Target: ferritin light chain from *Erinaceus europaeus*, the western European hedgehog.

Target sequence: MNLGSTVIQPHIRGHIFLGVDKVMEDTVRLYYHAYRFYSSMGLHLLKSFNVLEEVGMFLCELSEEKQEGYFRLLKFLKGNYKGDMSFPKHDRTPPKWKGVLGAMEYARNLEKVLDEAVRILYRKASRTGKSVLCDLLRTHFLDGEHVQEQIQAHMDNV

Starting binder sequence: MSLIDFIIIAAAESSGGGGGNSRKIKAFKRMLEMIKNELQEYLEFLFDELERVKNIDPEKYIKLAKQMVDQIEDFLEDKEYDLRQFIQ

Folding the sequences together gives this model.
Amino acid sequence: MNLGSTVIQPHIRGHIFLGVDKVMEDTVRLYYHAYRFYSSMGLHLLKSFNVLEEVGMFLCELSEEKQEGYFRLLKFLKGNYKGDMSFPKHDRTPPKWKGVLGAMEYARNLEKVLDEAVRILYRKASRTGKSVLCDLLRTHFLDGEHVQEQIQAHMDNV
Amino acid sequence: MSLIDFIIIAAAESSGGGGGNSRKIKAFKRMLEMIKNELQEYLEFLFDELERVKNIDPEKYIKLAKQMVDQIEDFLEDKEYDLRQFIQ
């Protein structure tokens, strides 16, 4: 899933979900990546920059939301797919940024990629009659435009 | 300073409510809570799968348990790296 962002494609050694759909696997990996990125950046801002505390807190909250989403997808897979499962090892090297604005631009692009991944997954789930997955996505995952607007608002004030 | 020592100091300071360092300790505690939550969910997921396999295939159970130890070690190593970067 590459929409012109610098988001790293999943290249994790081993597979967490043998026999799992590629779109679902990509979505799970993107959510885990987003969790790690937002946690790293948000905590860095909270630690290092008093004047950016509000942005730091926003990113930490976003991180917690992505973590929750990640585990909702994993719990769905555990209940609905059979196969060996393991958590992937995440790349520890975060993308380098030129300051806060560059990091927020990355965040905006990441949310666009996440939103597209969820919409593709939803369309596939709908087409194949996976009503439980559709309900999960509709309830907890298909509201990404609000997040992009919040990111843009913070960028306008940086 | 070891990671455990830093955690102990952070816990002690959060109960006291420091000044400028309070924000850094608060951020560190938030990081620890996120890691704790991830670990709890991860272990629950792994142990449920291990229990399922134990009842079906004892040889696969032993293999999975060994893989689980490796995964937990990888998880902890990854989080230690993040925490050390945060402390610096």

The structures and outcomes below were all computed, not measured.

## Trial 1: position 27

So, the p.Ala27Leu variant versus the reference, here the starting design: the variant was predicted to bind weaker. Binder residue 27 sits in helix 2. Ala27 packed on target Leu46, and Leu27 reached further, touching target Leu46, Met57 and Cys60. Elsewhere, binder Arg23 lost its packing on target Glu53, and binder Phe86 traded target Lys47 for Leu46. The added greasy contact did not pay; perhaps the larger side chain was a poor fit in a tight spot. Ala27 stayed.

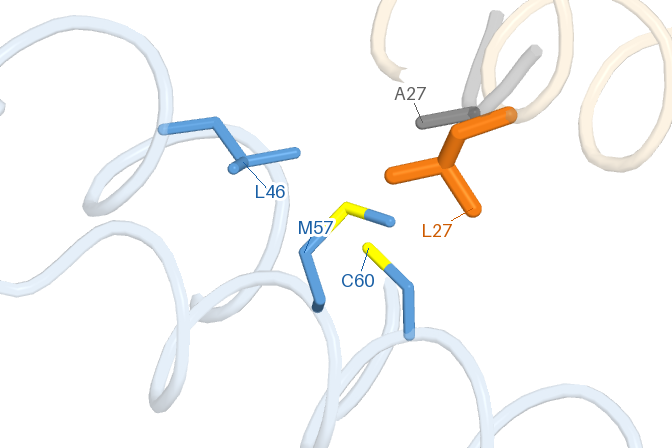
Close-up of p.Ala27Leu, with the old side chain in gray, the new one in orange and target residues Leu46, Met57 and Cys60 in blue; the old binder is laid onto the new pose. Only one of the repeated predictions is pictured each time, with dashes for its possible hydrogen bonds; some don't hold up in repeat predictions, and the text doesn't count them.

## Trial 2: position 68

The p.Met68Arg variant was predicted to bind the target better. Met68, in binder helix 3, had made no steady contact with the target. Arg68 formed a salt bridge with target Asp84, and binder Glu49 also came to pack on that residue. The likely reason is charge: a positive side chain suits an acidic neighbor in a way that methionine cannot. Arg68 was carried into the new reference.

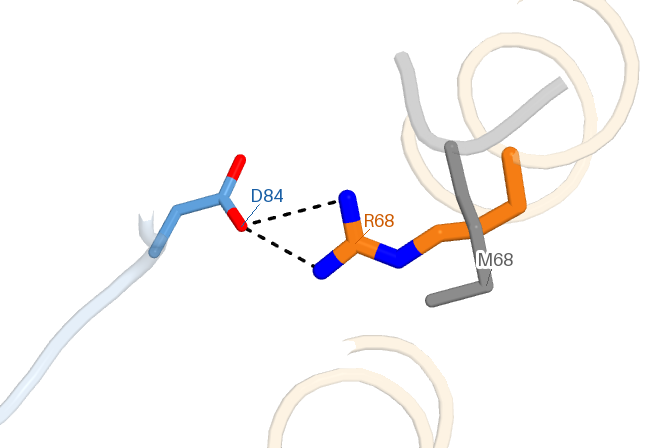
Close-up of p.Met68Arg beside target residue Asp84.

## Trial 3: position 68 again

The likely effect of p.Arg68Glu was that binding got much weaker, according to the prediction. The mutation removed the salt bridge between binder Arg68 and target Asp84, and Glu68 had no steady contact of its own. Binder Lys60 picked up a salt bridge with Asp84, which evidently did not compensate. Binder Asp78 also lost a backbone hydrogen bond to target Arg92. Like charges repel, so a glutamate near Asp84 was probably unfavorable. The reference kept Arg68.

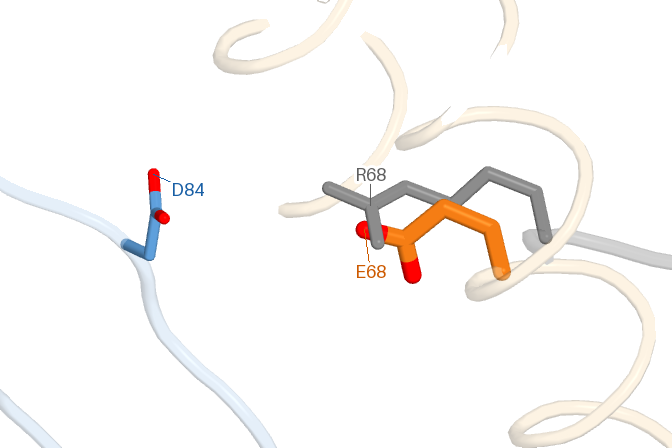
Close-up of p.Arg68Glu beside target residue Asp84.

## Trial 4: position 38

Entry: p.Glu38Ser, binder against the target, a large predicted regression from the reference. In helix 2, Glu38 hydrogen-bonded to target Tyr32 and Tyr35 and packed on both, as well as on target Phe71. Ser38 hydrogen-bonded to target Gln67 instead, and the whole pose shifted. Binder Met34 lost its packing on target Tyr35 and Ser63. Serine is probably too short to replace glutamate's reach across these tyrosines. The reference was unchanged.

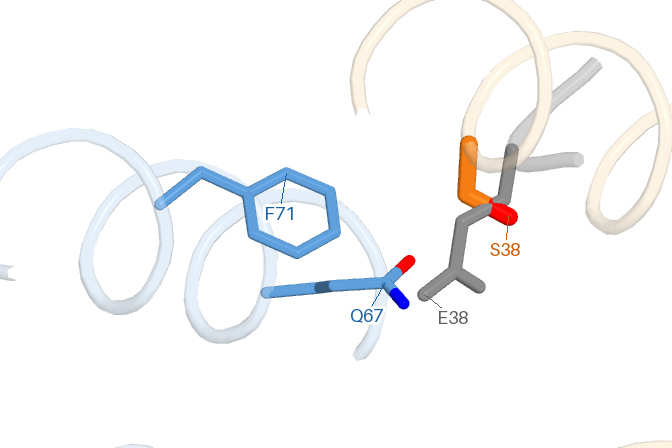
Close-up of p.Glu38Ser with target residues Gln67 and Phe71, the old binder laid onto the new pose.

## Trial 5: position 27, now with Arg68

As a result of p.Ala27Leu, this time made alongside Arg68, affinity was predicted to decrease. In the reference, Ala27 only grazed target Leu43, Leu46 and Met57. Leu27 packed firmly on Leu46, Met57 and Cys60, and binder Arg23 exchanged its packing on target Glu53 for a salt bridge with Glu54. These gains look favorable on paper, so the contacts do not explain the result, though crowding by the larger side chain remains possible. Ala27 was retained.

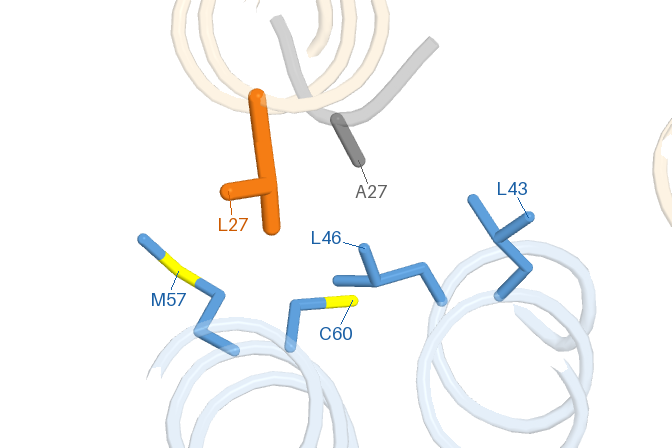
Close-up of p.Ala27Leu with target residues Leu43, Leu46, Met57 and Cys60.

## Trial 6: positions 34, 38 and 81

The p.Met34Leu + p.Glu38Thr + p.Tyr81Glu variant's grip on the target was predicted to be far looser than before. In helix 2, Met34 had packed on target Tyr35, Ser63, Glu64 and Gln67, with a backbone hydrogen bond to Gln67, while Glu38 had held target Tyr32 and Tyr35. In helix 3, Tyr81 had packed on target Arg92. The variant gave no reliable bound model, so its new contacts cannot be read. The loss of glutamate's charge and length at 38 may have contributed, but the three mutations were not separated. None was kept.

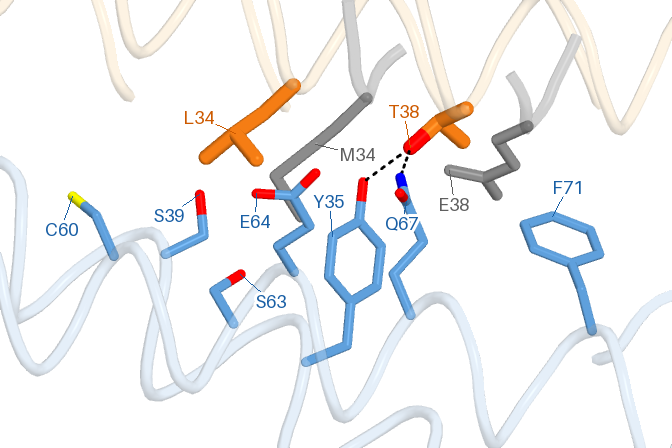
Close-up of p.Met34Leu and p.Glu38Thr with target residues Tyr35, Ser39, Cys60, Ser63, Glu64, Gln67 and Phe71.

## Trial 7: position 42

So, the p.Tyr42Gln variant versus the reference: the variant was predicted to bind much weaker. Tyr42, in helix 2, packed on target Phe87, and Gln42 still did. Around it, binder Arg68 lost its salt bridge with target Asp84, although binder Lys60 gained one there, and binder Asp78 lost its backbone hydrogen bond to target Arg92. A polar glutamine is probably a poorer partner for a phenylalanine than an aromatic ring is. Tyr42 stayed in the reference.

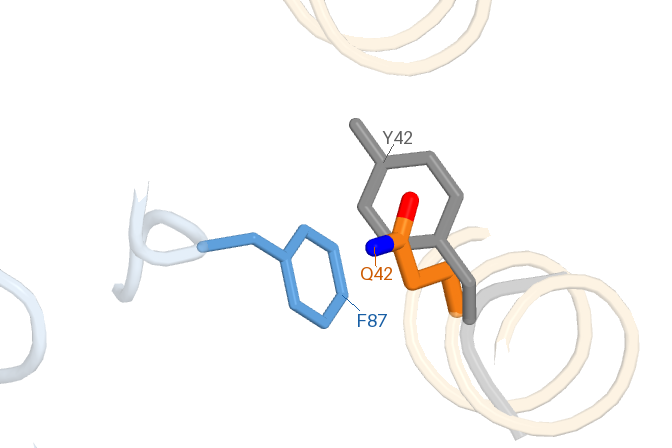
Close-up of p.Tyr42Gln beside target residue Phe87.

## Trial 8: positions 42, 45 and 81

The p.Tyr42Glu + p.Phe45Glu + p.Tyr81Glu variant was predicted to bind the target far worse. Tyr42 had packed on target Phe87. Phe45, one turn along helix 2, had packed on target Phe17, Leu74, Lys78, Met85 and Phe87. Tyr81, in helix 3, had packed on target Arg92. With all three replaced, the model did not settle into a trustworthy pose. Exchanging three aromatic rings for three negative charges probably stripped away greasy contact, but the share of each mutation is unknown. The reference kept all three rings.

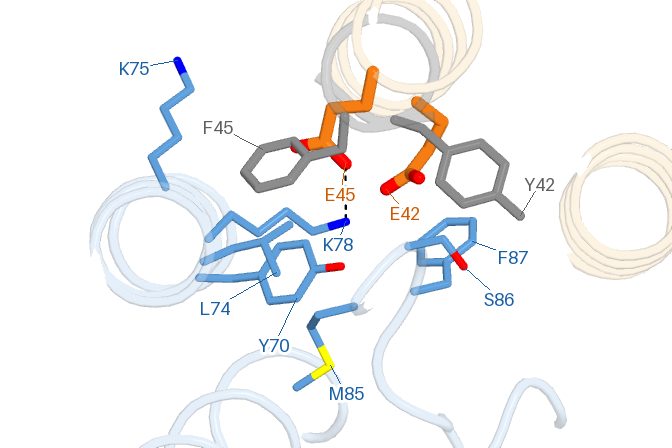
Close-up of p.Tyr42Glu and p.Phe45Glu with target residues Tyr70, Leu74, Lys75, Lys78, Met85, Ser86 and Phe87.

## Trial 9: position 28

The likely effect of p.Phe28Leu was that binding got neither stronger nor weaker, as far as the prediction could tell. Phe28, in helix 2, made only slight contact with target Leu43, and Leu28 made no steady contact at all. Small changes nearby included binder Lys26 packing on target Met57 and Arg30 packing on target Cys60. With so little touching the target at position 28, there was probably little to lose. The mutation was not carried forward.

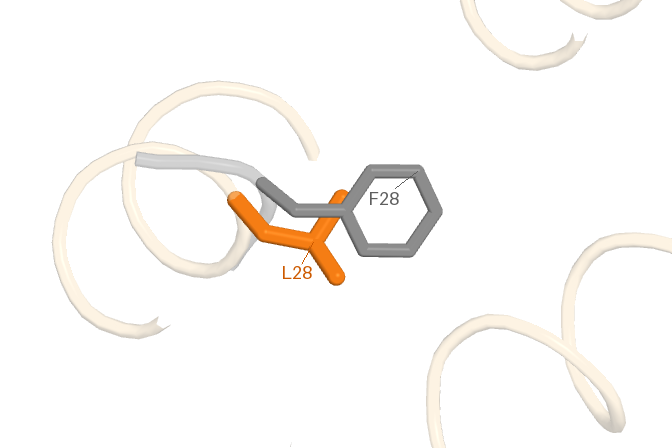
Close-up of p.Phe28Leu, where no target residue is close enough to be drawn.

## Trial 10: position 86

Entry: p.Phe86Met, binder against the target, no real change from the reference in the prediction. Phe86 lies near the end of helix 3 and packed on target Leu43. Met86 packed on the same leucine. Both side chains are large and nonpolar, which probably explains why one could stand in for the other. Phe86 remained in the reference.

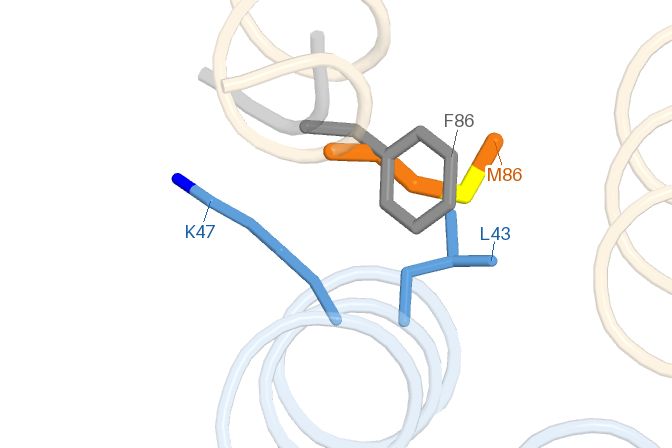
Close-up of p.Phe86Met with target residues Leu43 and Lys47.

## Trial 11: position 27, a charged side chain

As a result of p.Ala27Arg, affinity was predicted to decrease sharply. Ala27 had brushed target Leu43, Leu46 and Met57. Arg27 packed on target Leu46 and Cys60 and made a salt bridge with target Glu64. Binder Glu49 lost its packing on target Asp84, and binder Lys79 its packing on target Arg36. The new salt bridge was evidently not enough; as with leucine here, the side chain may simply have been too big. Ala27 stayed.

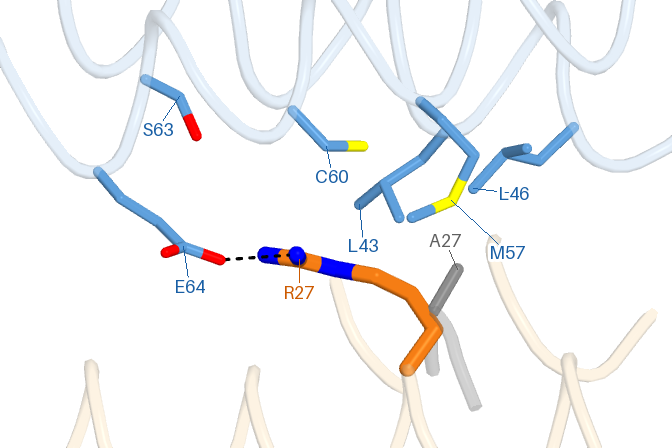
Close-up of p.Ala27Arg with target residues Leu43, Leu46, Met57, Cys60, Ser63 and Glu64.

## Trial 12: position 52

The p.Arg52Val variant's grip on the target was predicted to be looser than before. Arg52, at the far end of helix 2, came only marginally near target Gly83, and Val52 had no steady contact. Binder Arg68 lost its salt bridge with target Asp84, and binder Glu49 its packing there. The mutation removed a positive charge, but the direct contacts at position 52 were too slight to account for the result. Arg52 was kept.

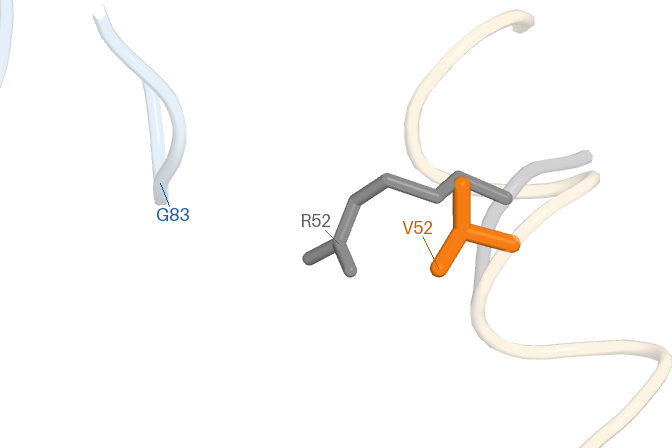
Close-up of p.Arg52Val beside target residue Gly83.

## Trial 13: position 52, an aromatic side chain

So, the p.Arg52Phe variant versus the reference: the variant was predicted to bind weaker. Phe52, like valine, found no steady contact in place of arginine's faint touch on target Gly83. The only other recorded loss was binder Lys79 packing on target Arg36. Both replacements gave up arginine's positive charge, which may matter, but the contacts do not show how. Arg52 stayed.

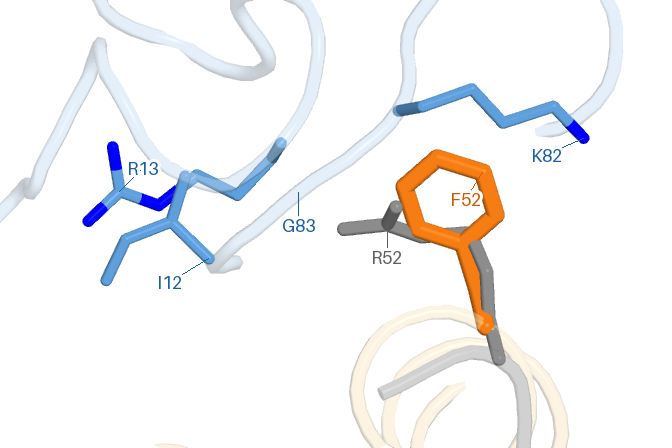
Close-up of p.Arg52Phe with target residues Ile12, Arg13, Lys82 and Gly83.

## Trial 14: position 45

The p.Phe45Val variant was predicted to bind the target worse. Phe45 packed on target Phe17, Leu74, Lys78, Met85 and Phe87; Val45 kept only Lys78, Met85 and Phe87. Nearby, binder Glu41 switched its salt bridge from target Lys75 to Lys78, and binder Asp48 lost both its packing on Lys78 and its salt bridge with it. Valine is nonpolar too, but smaller, so it probably covered too little of this greasy patch. Phe45 was retained.

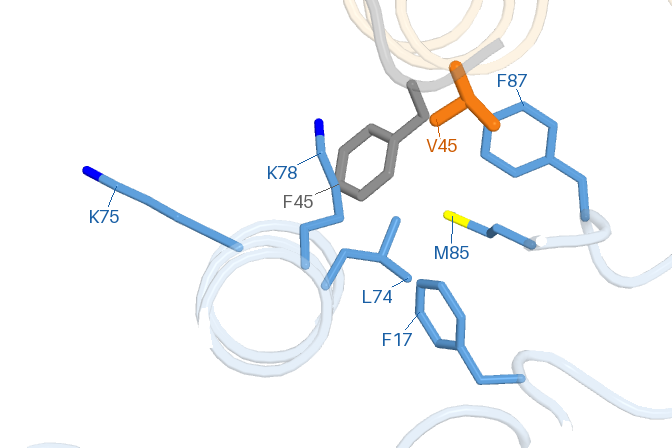
Close-up of p.Phe45Val with target residues Phe17, Leu74, Lys75, Lys78, Met85 and Phe87.

## Trial 15: positions 41, 85 and 86

The likely effect of p.Glu41Asp + p.Gln85Lys + p.Phe86Tyr was that binding got much weaker, by prediction. In helix 2, Glu41 had bridged to target Lys75; Asp41 bridged to Lys78 instead, and binder Asp48 lost its own bridge there. In helix 3, Gln85's backbone hydrogen bond to target Lys47 gave way to a faint touch from Lys85. Tyr86 made a backbone hydrogen bond to Lys47 but lost Phe86's packing on target Leu43. Lysine facing lysine may have been unfavorable, yet no single mutation can be blamed. None was carried forward.

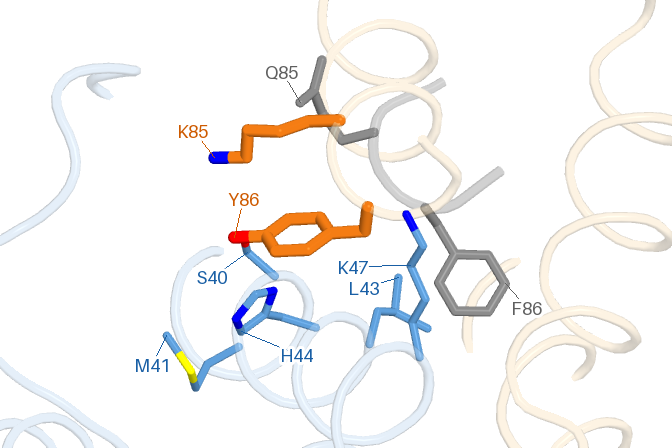
Close-up of p.Gln85Lys and p.Phe86Tyr with target residues Ser40, Met41, Leu43, His44 and Lys47.

## Trial 16: positions 34, 46 and 51

Entry: p.Met34Ile + p.Leu46Gln + p.Glu51Asp, binder against the target, a predicted improvement on the reference. All three positions are in helix 2. Ile34 kept the packing on target Tyr35 and Glu64 and the backbone hydrogen bond to Gln67, but lost Met34's contact with Ser63. Residue 46 barely met target Phe87 before and after, and residue 51 had no steady contact either way. Binder Lys26 gained a salt bridge with target Glu53, and Arg23 a hydrogen bond to the backbone of Lys47, while Glu38 lost its hydrogen bond to Tyr32. The new opposite-charge pair may have helped, but the mutations were not tested apart. All three entered the reference.

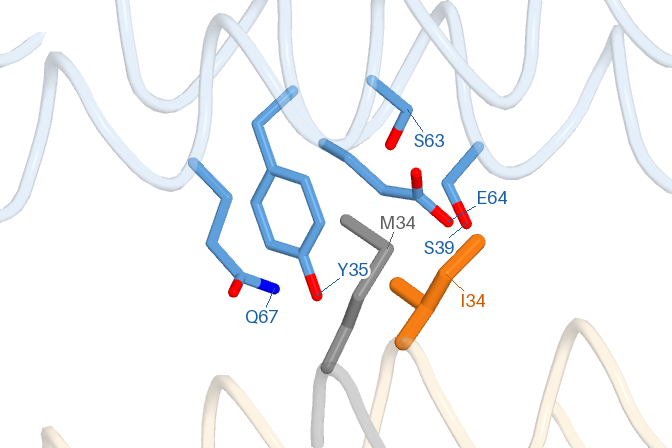
Close-up of p.Met34Ile with target residues Tyr35, Ser39, Ser63, Glu64 and Gln67.

## Final design

The variant from trial 16 was the overall best, predicted to bind far better than the starting design. It carries p.Met34Ile + p.Leu46Gln + p.Glu51Asp + p.Met68Arg.

Final binder sequence: MSLIDFIIIAAAESSGGGGGNSRKIKAFKRMLEIIKNELQEYLEFQFDELDRVKNIDPEKYIKLAKQRVDQIEDFLEDKEYDLRQFIQ

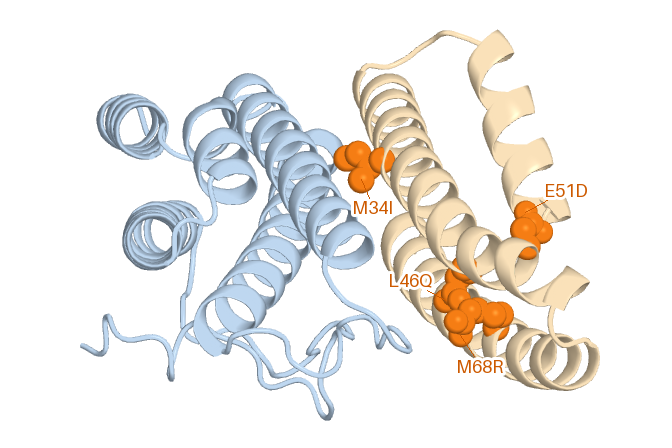
The whole final complex, with the target in pale blue, the binder in pale orange and the side chains that differ from the start as orange spheres.

## What this target wants from a binder

The predictions favor a helix 2 with a greasy, aromatic stretch flanked by acids. Phe45 should stay large and nonpolar against target Leu74, Met85 and Phe87, since valine fell short. Tyr42 is best left aromatic against Phe87. Glu38, which meets target Tyr35 and Phe71, should not become serine; threonine also fared badly, though only in company. Glu41 and Asp48 pair with target Lys75 and Lys78, so acids suit those positions.

Position 27 favors a small side chain: both leucine and arginine lowered the predicted binding despite gaining contacts. Position 52 favors arginine over valine or phenylalanine, for reasons the contacts leave open. Position 86 accepts phenylalanine or methionine, and position 28 tolerates leucine.

Near target Asp84, position 68 favors a positive charge and disfavors a negative one, although the Arg68 salt bridge is not among the final model's steady contacts. Isoleucine at 34, glutamine at 46 and aspartate at 51 are favored only as a set. The main things to avoid are bulk at 27, acid at 68 and the loss of aromatic surface at 42 and 45.